# Changing a minibinder against a nitroreductase domain-containing protein

The target is a nitroreductase domain-containing protein from a Bacillota bacterium.

Target sequence: MDFLELIKKRYACRNFDGSEIDRNVLEEIIRDASCCPSAKNTQPWRFFISTTKEQNAKIANALSDENKHAFLQNASAFVLIYESIPNCIACTKYGNDRFVPYDIGQMIAYLTLSAKNRGVDSCIIGWINDDKLFNTTNISMPCKIAVALGRAKDDVVLQKNRKNYKDLIIN

Starting 64-residue minibinder: MSKPERQRENAIEQLQEMRRNAKEEGADESPLNKAVIRRIVERYMDKKLTKEEVDYIYERVWAD

Folding the sequences together gives this model.
């Protein structure tokens, strides 16, 4: 797919059809995302992949608060994104650990665009019940953000509502 | 072990690895002081740490 077309087509999908997606597809998406640069190349991200219905249901519950994210129950997969501490002692002098949220955000853009290019829809989930998630995964690292993946249930003509780009340019 | 304790142990392990890599490369290890450890671990855990907790982490990171 043309890159500029891909940027326009990727959207936050909130209506999944519940079809299965092979774990190998998620691994390919993560491989693509891992090409993302990071401050001092520290790559401060780790991934947990879920593709089974049983585990997906538990994760969806941890990313939902009652009825707020009911559509997550129909996601085909989840990628949980854990932060690691940047492994660069010289970087600590200048507080480069402050770049981790920016590095993660950039990587997630790669991940969601790669998914869309492979015919996989996604939604970034920033609300996480960390205790419920830990009870399901037994992962010691903090999970600050997740991506739900699946196939859109309907043909949706999405119109993105964005600010006029000229208003985003300060000078 | 509770979730906060596991996250703290994971942070300690990563900081120990950072130290070991720096030592193997002959890099200056002095940047990893208590103030830096507090900042890094508080951001990592999304949790404020007491002086006693920072002292414990520091001792663990610098113990072999």
């Amino acid at each position: 797919m043309d890159f500029l077309e891909l940027i326009k087509k990727r959207y936050a999908c909130r209506n999944f059809d519940g079809s299965e997606i092979d774990r190998n597809v998620l691994e390919e998406i993560i491989r693509d995302a891992s090409c993302c640069p990071s401050a001092k190349n520290t790559q401060p991200w780790r991934f947990f992949i879920s593709t089974t219905k049983e585990q997906n249901a538990k994760i969806a519950n941890a990313l939902s608060d009652e009825n707020k994210h009911a559509f997550l129950q129909n996601a085909s997969a989840f990628v949980l994104i854990y932060e690691s501490i940047p492994n660069c002692i010289a970087c600590t002098k200048y507080g480069n650990d402050r770049f981790v949220p920016y590095d993660i955000g950039q990587m997630i853009a790669y991940l969601t665009l790669s998914a869309k290019n492979r015919g996989v829809d996604s939604c970034i989930i920033g609300w996480i019940n960390d205790d419920k998630l830990f009870n399901t995964t037994n992962i010691s690292m903090p999970c600050k953000i997740a991506v739900a993946l699946g196939r859109a249930k309907d043909d949706v003509v999405l119109q993105k509502n964005r600010k006029n780009y000229k208003d985003l340019i300060i000078n | 072990m509770s979730k906060p304790e596991r996250q703290r142990e994971n942070a300690i392990e990563q900081l120990q690895e950072m130290r070991r890599n720096a030592k193997e490369e002959g890099a200056d290890e002095s940047p990893l002081n208590k103030a830096v450890i507090r900042r890094i671990v508080e951001r990592y855990m999304d949790k404020k740490l007491t002086k006693e907790e920072v002292d414990y982490i520091y001792e663990r990171v610098w113990a072999d």

The target's site includes hydrophobic I85 and I89, polar T92, acidic D97, and a stretch from D130 to K144. The binder meets it with two helices and their connecting loop. Every structure and outcome here comes from prediction rather than measurement.

## Trial 1: Y44R/D46G

Y44R/D46G greatly hurts predicted binding. Y44 in binder helix 2 rests against target S84, I85 and P142. Arginine loses S84, though it gains hydrogen bonds to target E83 and K144. Loop residue D46 only grazes target K144, and glycine makes no lasting contact. Losing the aromatic ring may be costly, but so may a more flexible loop.

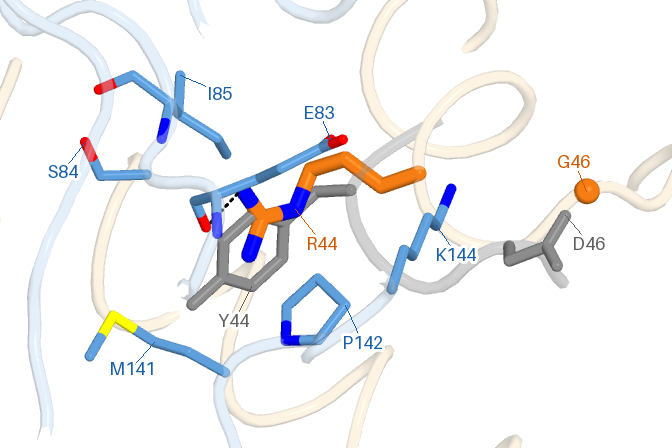
Y44R/D46G, with old side chains gray, new ones orange, and target residues including E83, I85, P142 and K144 blue. Only one of the repeated predictions is pictured each time, with dashes for its possible hydrogen bonds; only those that persist from model to model count as bonds in the text.

## Trial 2: R6I/I40K

With R6I/I40K, predicted affinity falls. In helix 1, position 6 trades target F134 for S140. In helix 2, K40 forms a salt bridge with target D97 but gives up isoleucine's contact with target I85. The new charge pair apparently cannot offset the losses, though either change could be responsible.

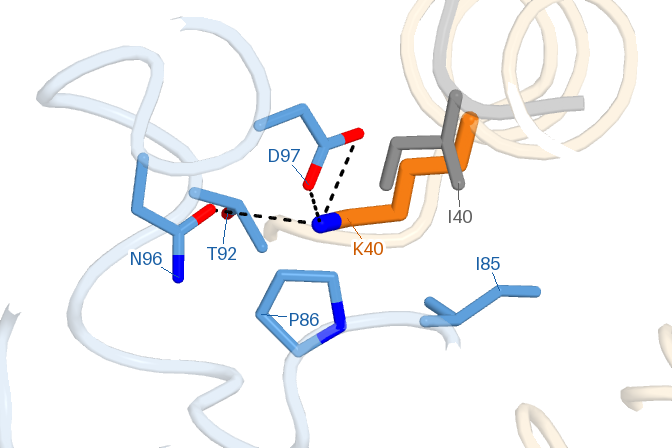
I40K beside target I85, T92 and D97.

## Trial 3: K3E

In the K3E variant, the binder's modelled hold is weaker. K3, early in helix 1, forms a salt bridge with target D130 and lies against F134. Glutamate loses both interactions and puts a negative charge beside the aspartate, which probably explains the decline.

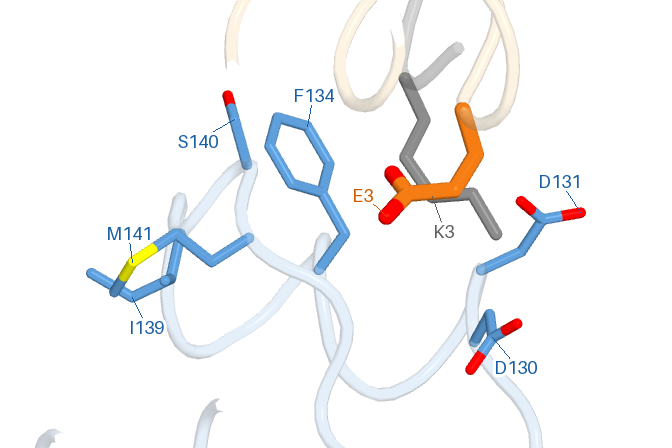
K3E beside target D130, D131 and F134.

## Trial 4: Q14L

With Q14L present, the binder's hold is expected to loosen. Q14 in helix 1 touches target S84 and I85 and hydrogen-bonds to the I85 backbone. Leucine still touches I85, but loses S84 and cannot make that bond, suggesting that hydrophobic contact alone is insufficient here.

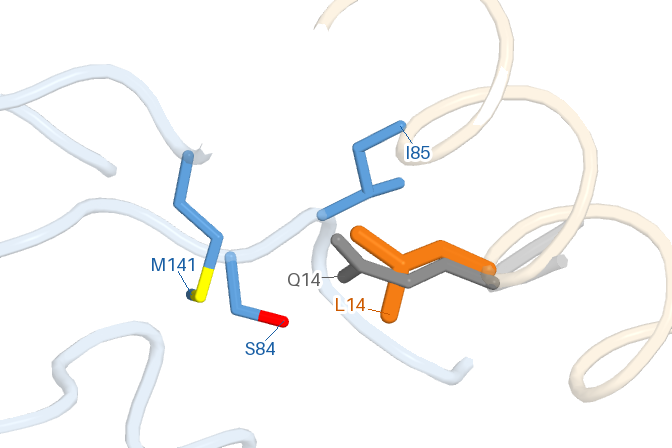
Q14L with target S84, I85 and M141.

## Trial 5: P31L

Between the best design so far and the P31L variant, neither is the better predicted binder. The loop proline skims target I89, T92 and K93, while leucine settles against I89. Elsewhere, binder N10 gains target M141 and binder I40 loses target T92, so the effects may cancel. The change is not kept.

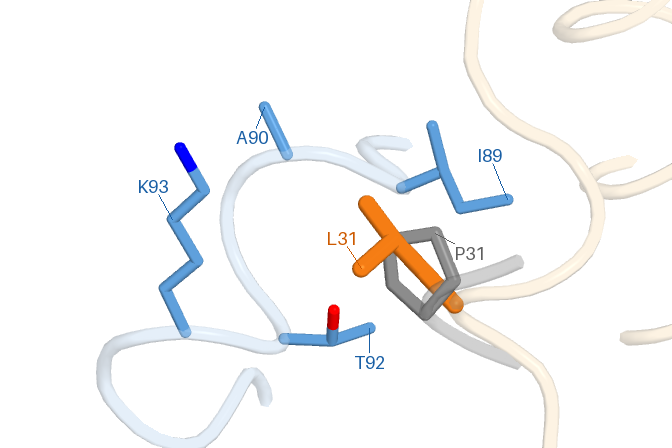
P31L near target I89, T92 and K93.

## Trial 6: E29K/I40T

For E29K/I40T, computed affinity decreases sharply. Loop position 29 loses only a faint contact with target I89. The smaller T40 keeps target I85 and T92 but no longer reaches D97, and the backbone of binder R43 loses its hydrogen bond to target K144. Position 40 seems the likelier cause, but is not tested alone.

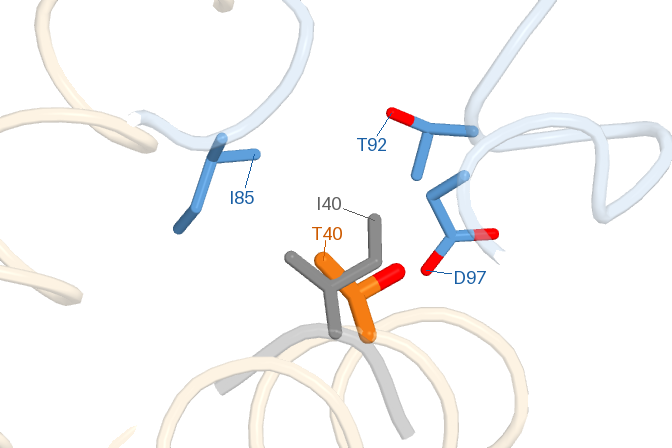
I40T with target I85, T92 and D97.

## Trial 7: K3R/R39M

K3R/R39M hurts predicted binding. R3 keeps lysine's contacts and adds a salt bridge to target D131. In helix 2, methionine forfeits R39's salt bridge to target D97 and hydrogen bond to the T92 backbone, and binder I40 also loses D97. These losses plausibly outweigh the gain.

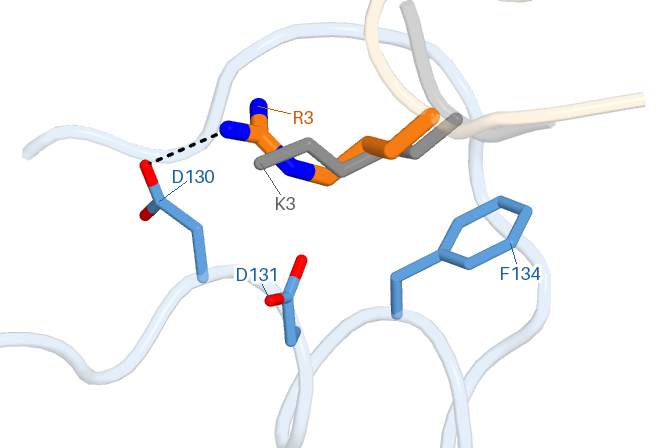
K3R beside target D130, D131 and F134.

## Trial 8: Q7M

With Q7M, predicted affinity rises, and the change is carried forward. Both side chains lie against target P142 from helix 1, while binder K3 loses some packing against target D130. The contacts do not explain the gain, though nonpolar methionine may suit the proline ring better than an amide does.

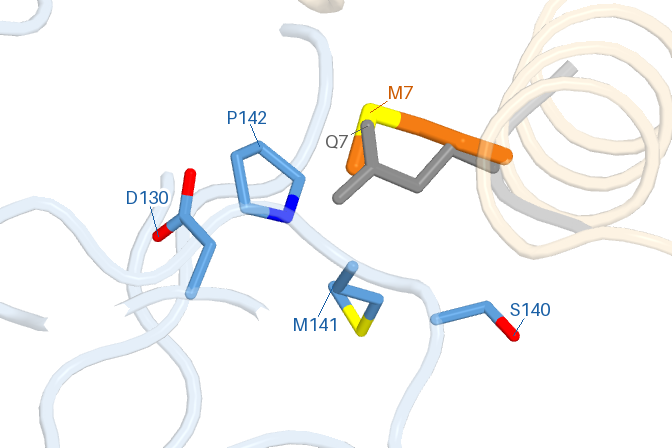
Q7M near target S140, M141 and P142.

## Trial 9: P31A/V36N

In the P31A/V36N variant, the modelled hold is stronger, and both changes are kept. P31 now rests against target K93, and alanine adds I89. In helix 2, asparagine touches target T92 as valine does. Binder M18 loses target T92, and binder E29 loses target I89. Removing proline may let the loop settle differently, but neither change can be credited alone.

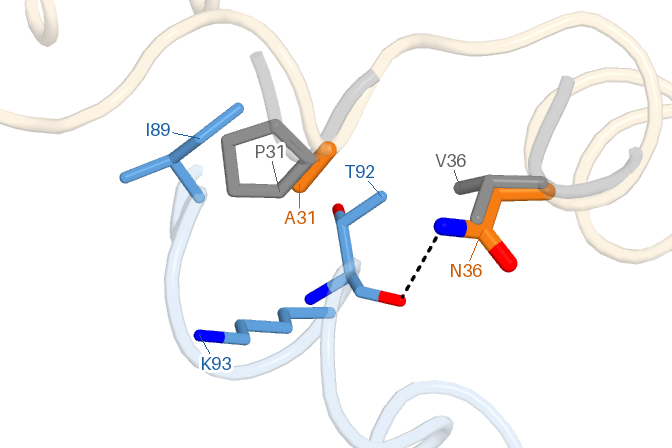
P31A/V36N with target I89, T92 and K93.

## Trial 10: L32I

With L32I present, the hold is predicted to loosen. Both isomers contact target I89 from the binder's loop, so the contacts offer no explanation. Isoleucine branches closer to the backbone and may fit this loop less comfortably.

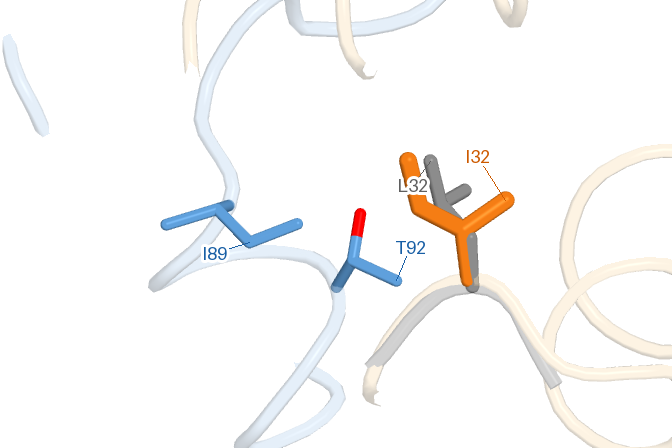
L32I beside target I89 and T92.

## Trial 11: E17D/E29D

Neither the best design so far nor the E17D/E29D variant is predicted to bind better. Position 17 in helix 1 only brushes target N87, and loop position 29 only brushes target I89, before and after. Shortening these peripheral acids seems to matter little, and neither change is kept.

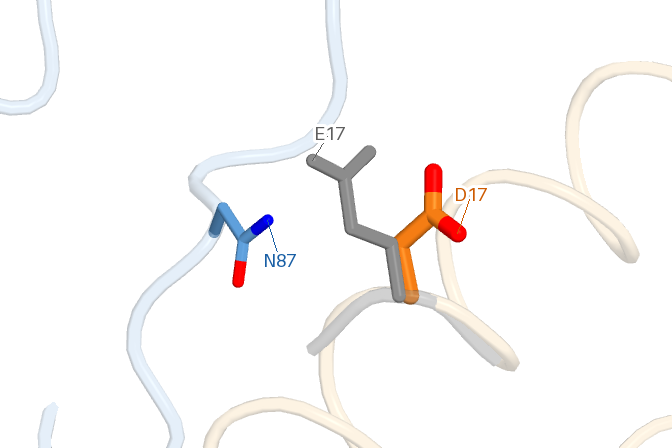
E17D near target N87.

## Trial 12: K3Y/M18I

For K3Y/M18I, computed affinity increases, and both changes are carried forward. Tyrosine gives up the salt bridge but lies against target D130, F134 and S140 and hydrogen-bonds to the M141 backbone. Further along helix 1, I18 keeps target N87 and I89 while losing C88.

Binder M7 also gains target M141, binder E17 hydrogen-bonds to target N87, and target T92 now meets binder L32 instead of N36. The ring's broad contact is an appealing explanation, but its effect is not isolated.

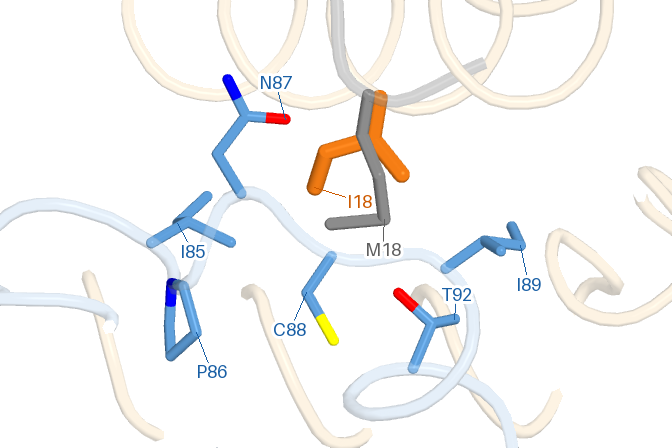
M18I among target I85, N87, C88 and I89.

## Trial 13: A22I/R43D

A22I/R43D severely hurts predicted binding. Position 22 in helix 1 touches target I89 either way. R43 in helix 2 forms salt bridges with target E83 and D97 and rests against V100. Aspartate loses these and brings a like charge close to D97, making repulsion a likely contributor. Binder L15 and I18 also lose target I85 and I89, respectively.

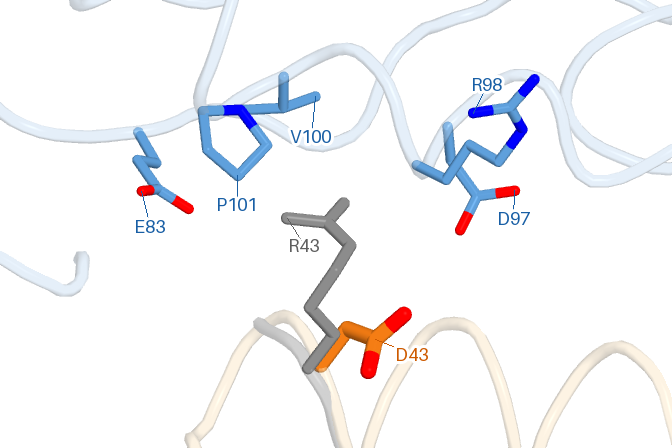
R43D with target E83, D97 and V100.

## Trial 14: E17D

With E17D, predicted affinity stays about where it was. Binder E17 now hydrogen-bonds to target N87, which the shorter aspartate scarcely reaches. That bond appears to contribute little, perhaps because water competes for it. Glutamate stays.

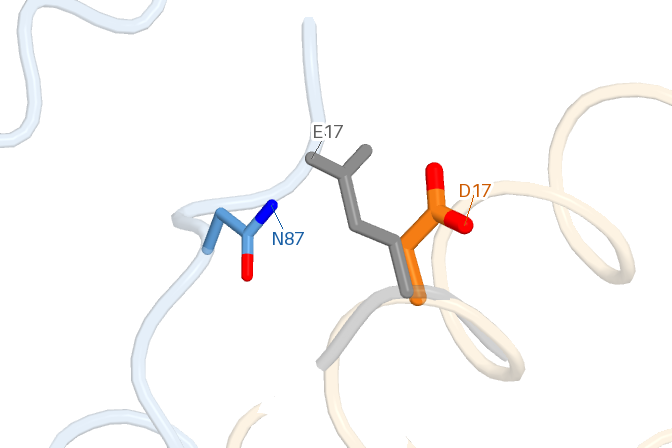
E17D beside target N87.

## Trial 15: I18G

In the I18G variant, the modelled hold is much weaker. Glycine removes the side chain lying against target N87 and I89. Binder E17 and N21 lose their hydrogen bonds to N87, and binder A31 loses I89. Bulk here probably supports neighboring contacts, and glycine may also destabilize helix 1.

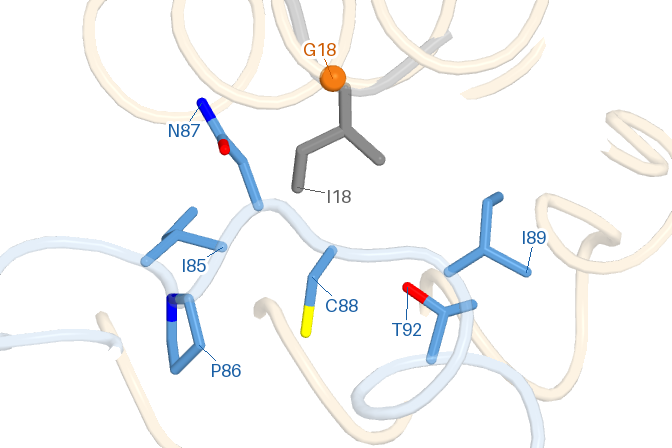
I18G among target N87, C88 and I89.

## Trial 16: L32D

With L32D present, the hold is expected to loosen greatly. Leucine covers target I89 and T92, whereas aspartate makes no lasting contact, and neighboring binder A31 loses I89 too. A short, charged side chain seems poorly suited to this largely nonpolar patch.

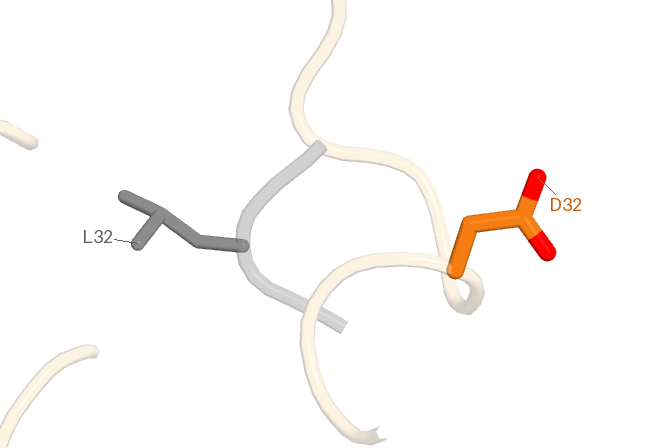
L32D, with the old binder laid onto the new pose and no target residue close enough to draw.

## Trial 17: Q14R/A22F

Of the best design so far and the Q14R/A22F variant, the former is the better predicted binder. R14 keeps the hydrogen bond to target I85 but, like leucine earlier, loses target S84. F22 reaches beyond target I89 to C88 and T92. Meanwhile, binder R6 loses hydrogen bonds to target N138 and S140, and binder M7 loses target M141. The larger side chains may shift helix 1 at the expense of its first turns.

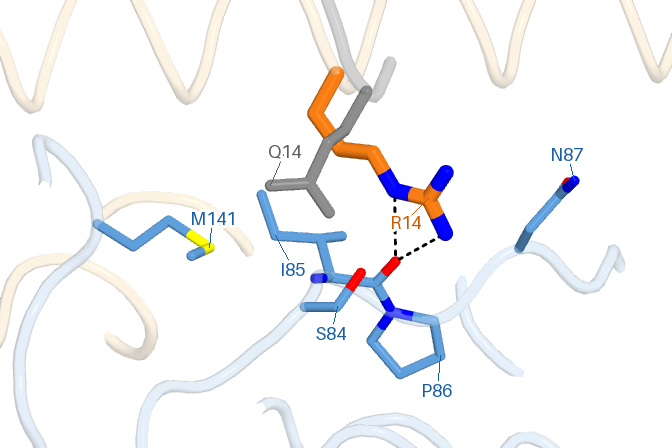
Q14R near target S84, I85 and M141.

## Trial 18: E29I

For E29I, computed affinity roughly matches the best design so far. Either side chain only grazes target I89, so this loop position seems too peripheral to benefit from hydrophobicity. The change is not kept.

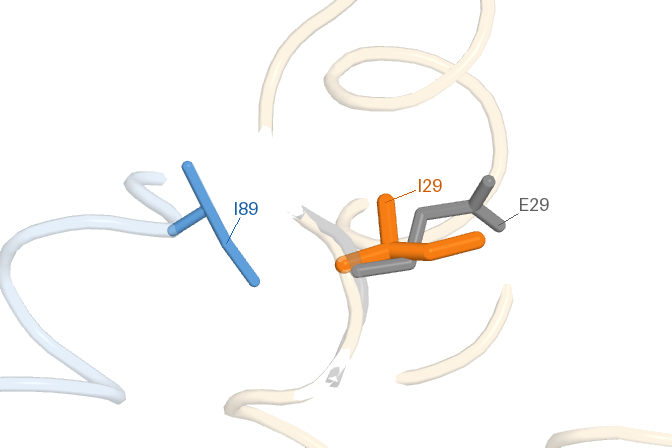
E29I near target I89.

## The final design

The best design overall carries K3Y/Q7M/M18I/P31A/V36N. It is predicted to bind far better than the start, with a confidently modelled interface.

Final sequence: MSYPERMRENAIEQLQEIRRNAKEEGADESALNKANIRRIVERYMDKKLTKEEVDYIYERVWAD

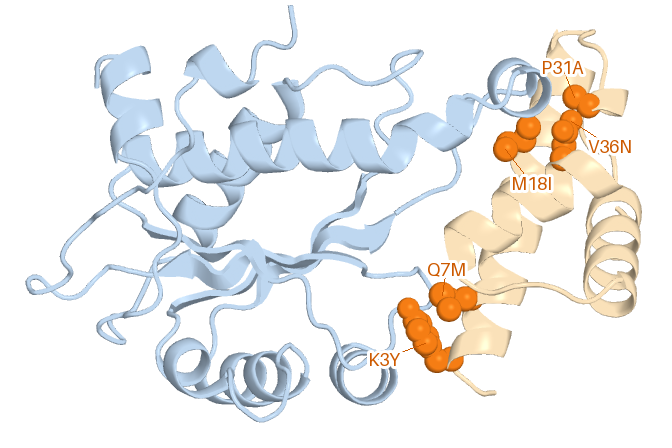
The final complex, with the target pale blue, the binder pale orange, and side chains that differ from the start as orange spheres.

## What this target wants from a binder

The predictions favor nonpolar cover over target I85, I89 and T92: a substantial side chain at binder position 18, leucine at 32 and, judging from paired changes, isoleucine at 40 and tyrosine at 44. Glutamine at binder position 14 usefully combines contact with target S84 and a hydrogen bond to the I85 backbone.

Near target D97, paired changes point to keeping binder arginines 39 and 43. Against target P142, methionine at binder position 7 is preferred to glutamine. Binder Y3 with I18, and A31 with N36, are favored as pairs.

The predictions argue against acids at binder positions 3, 32 and probably 43, glycine at 18, and probably polar replacements at 40. Positions 17 and 29 tolerate some variation but offer no predicted gain.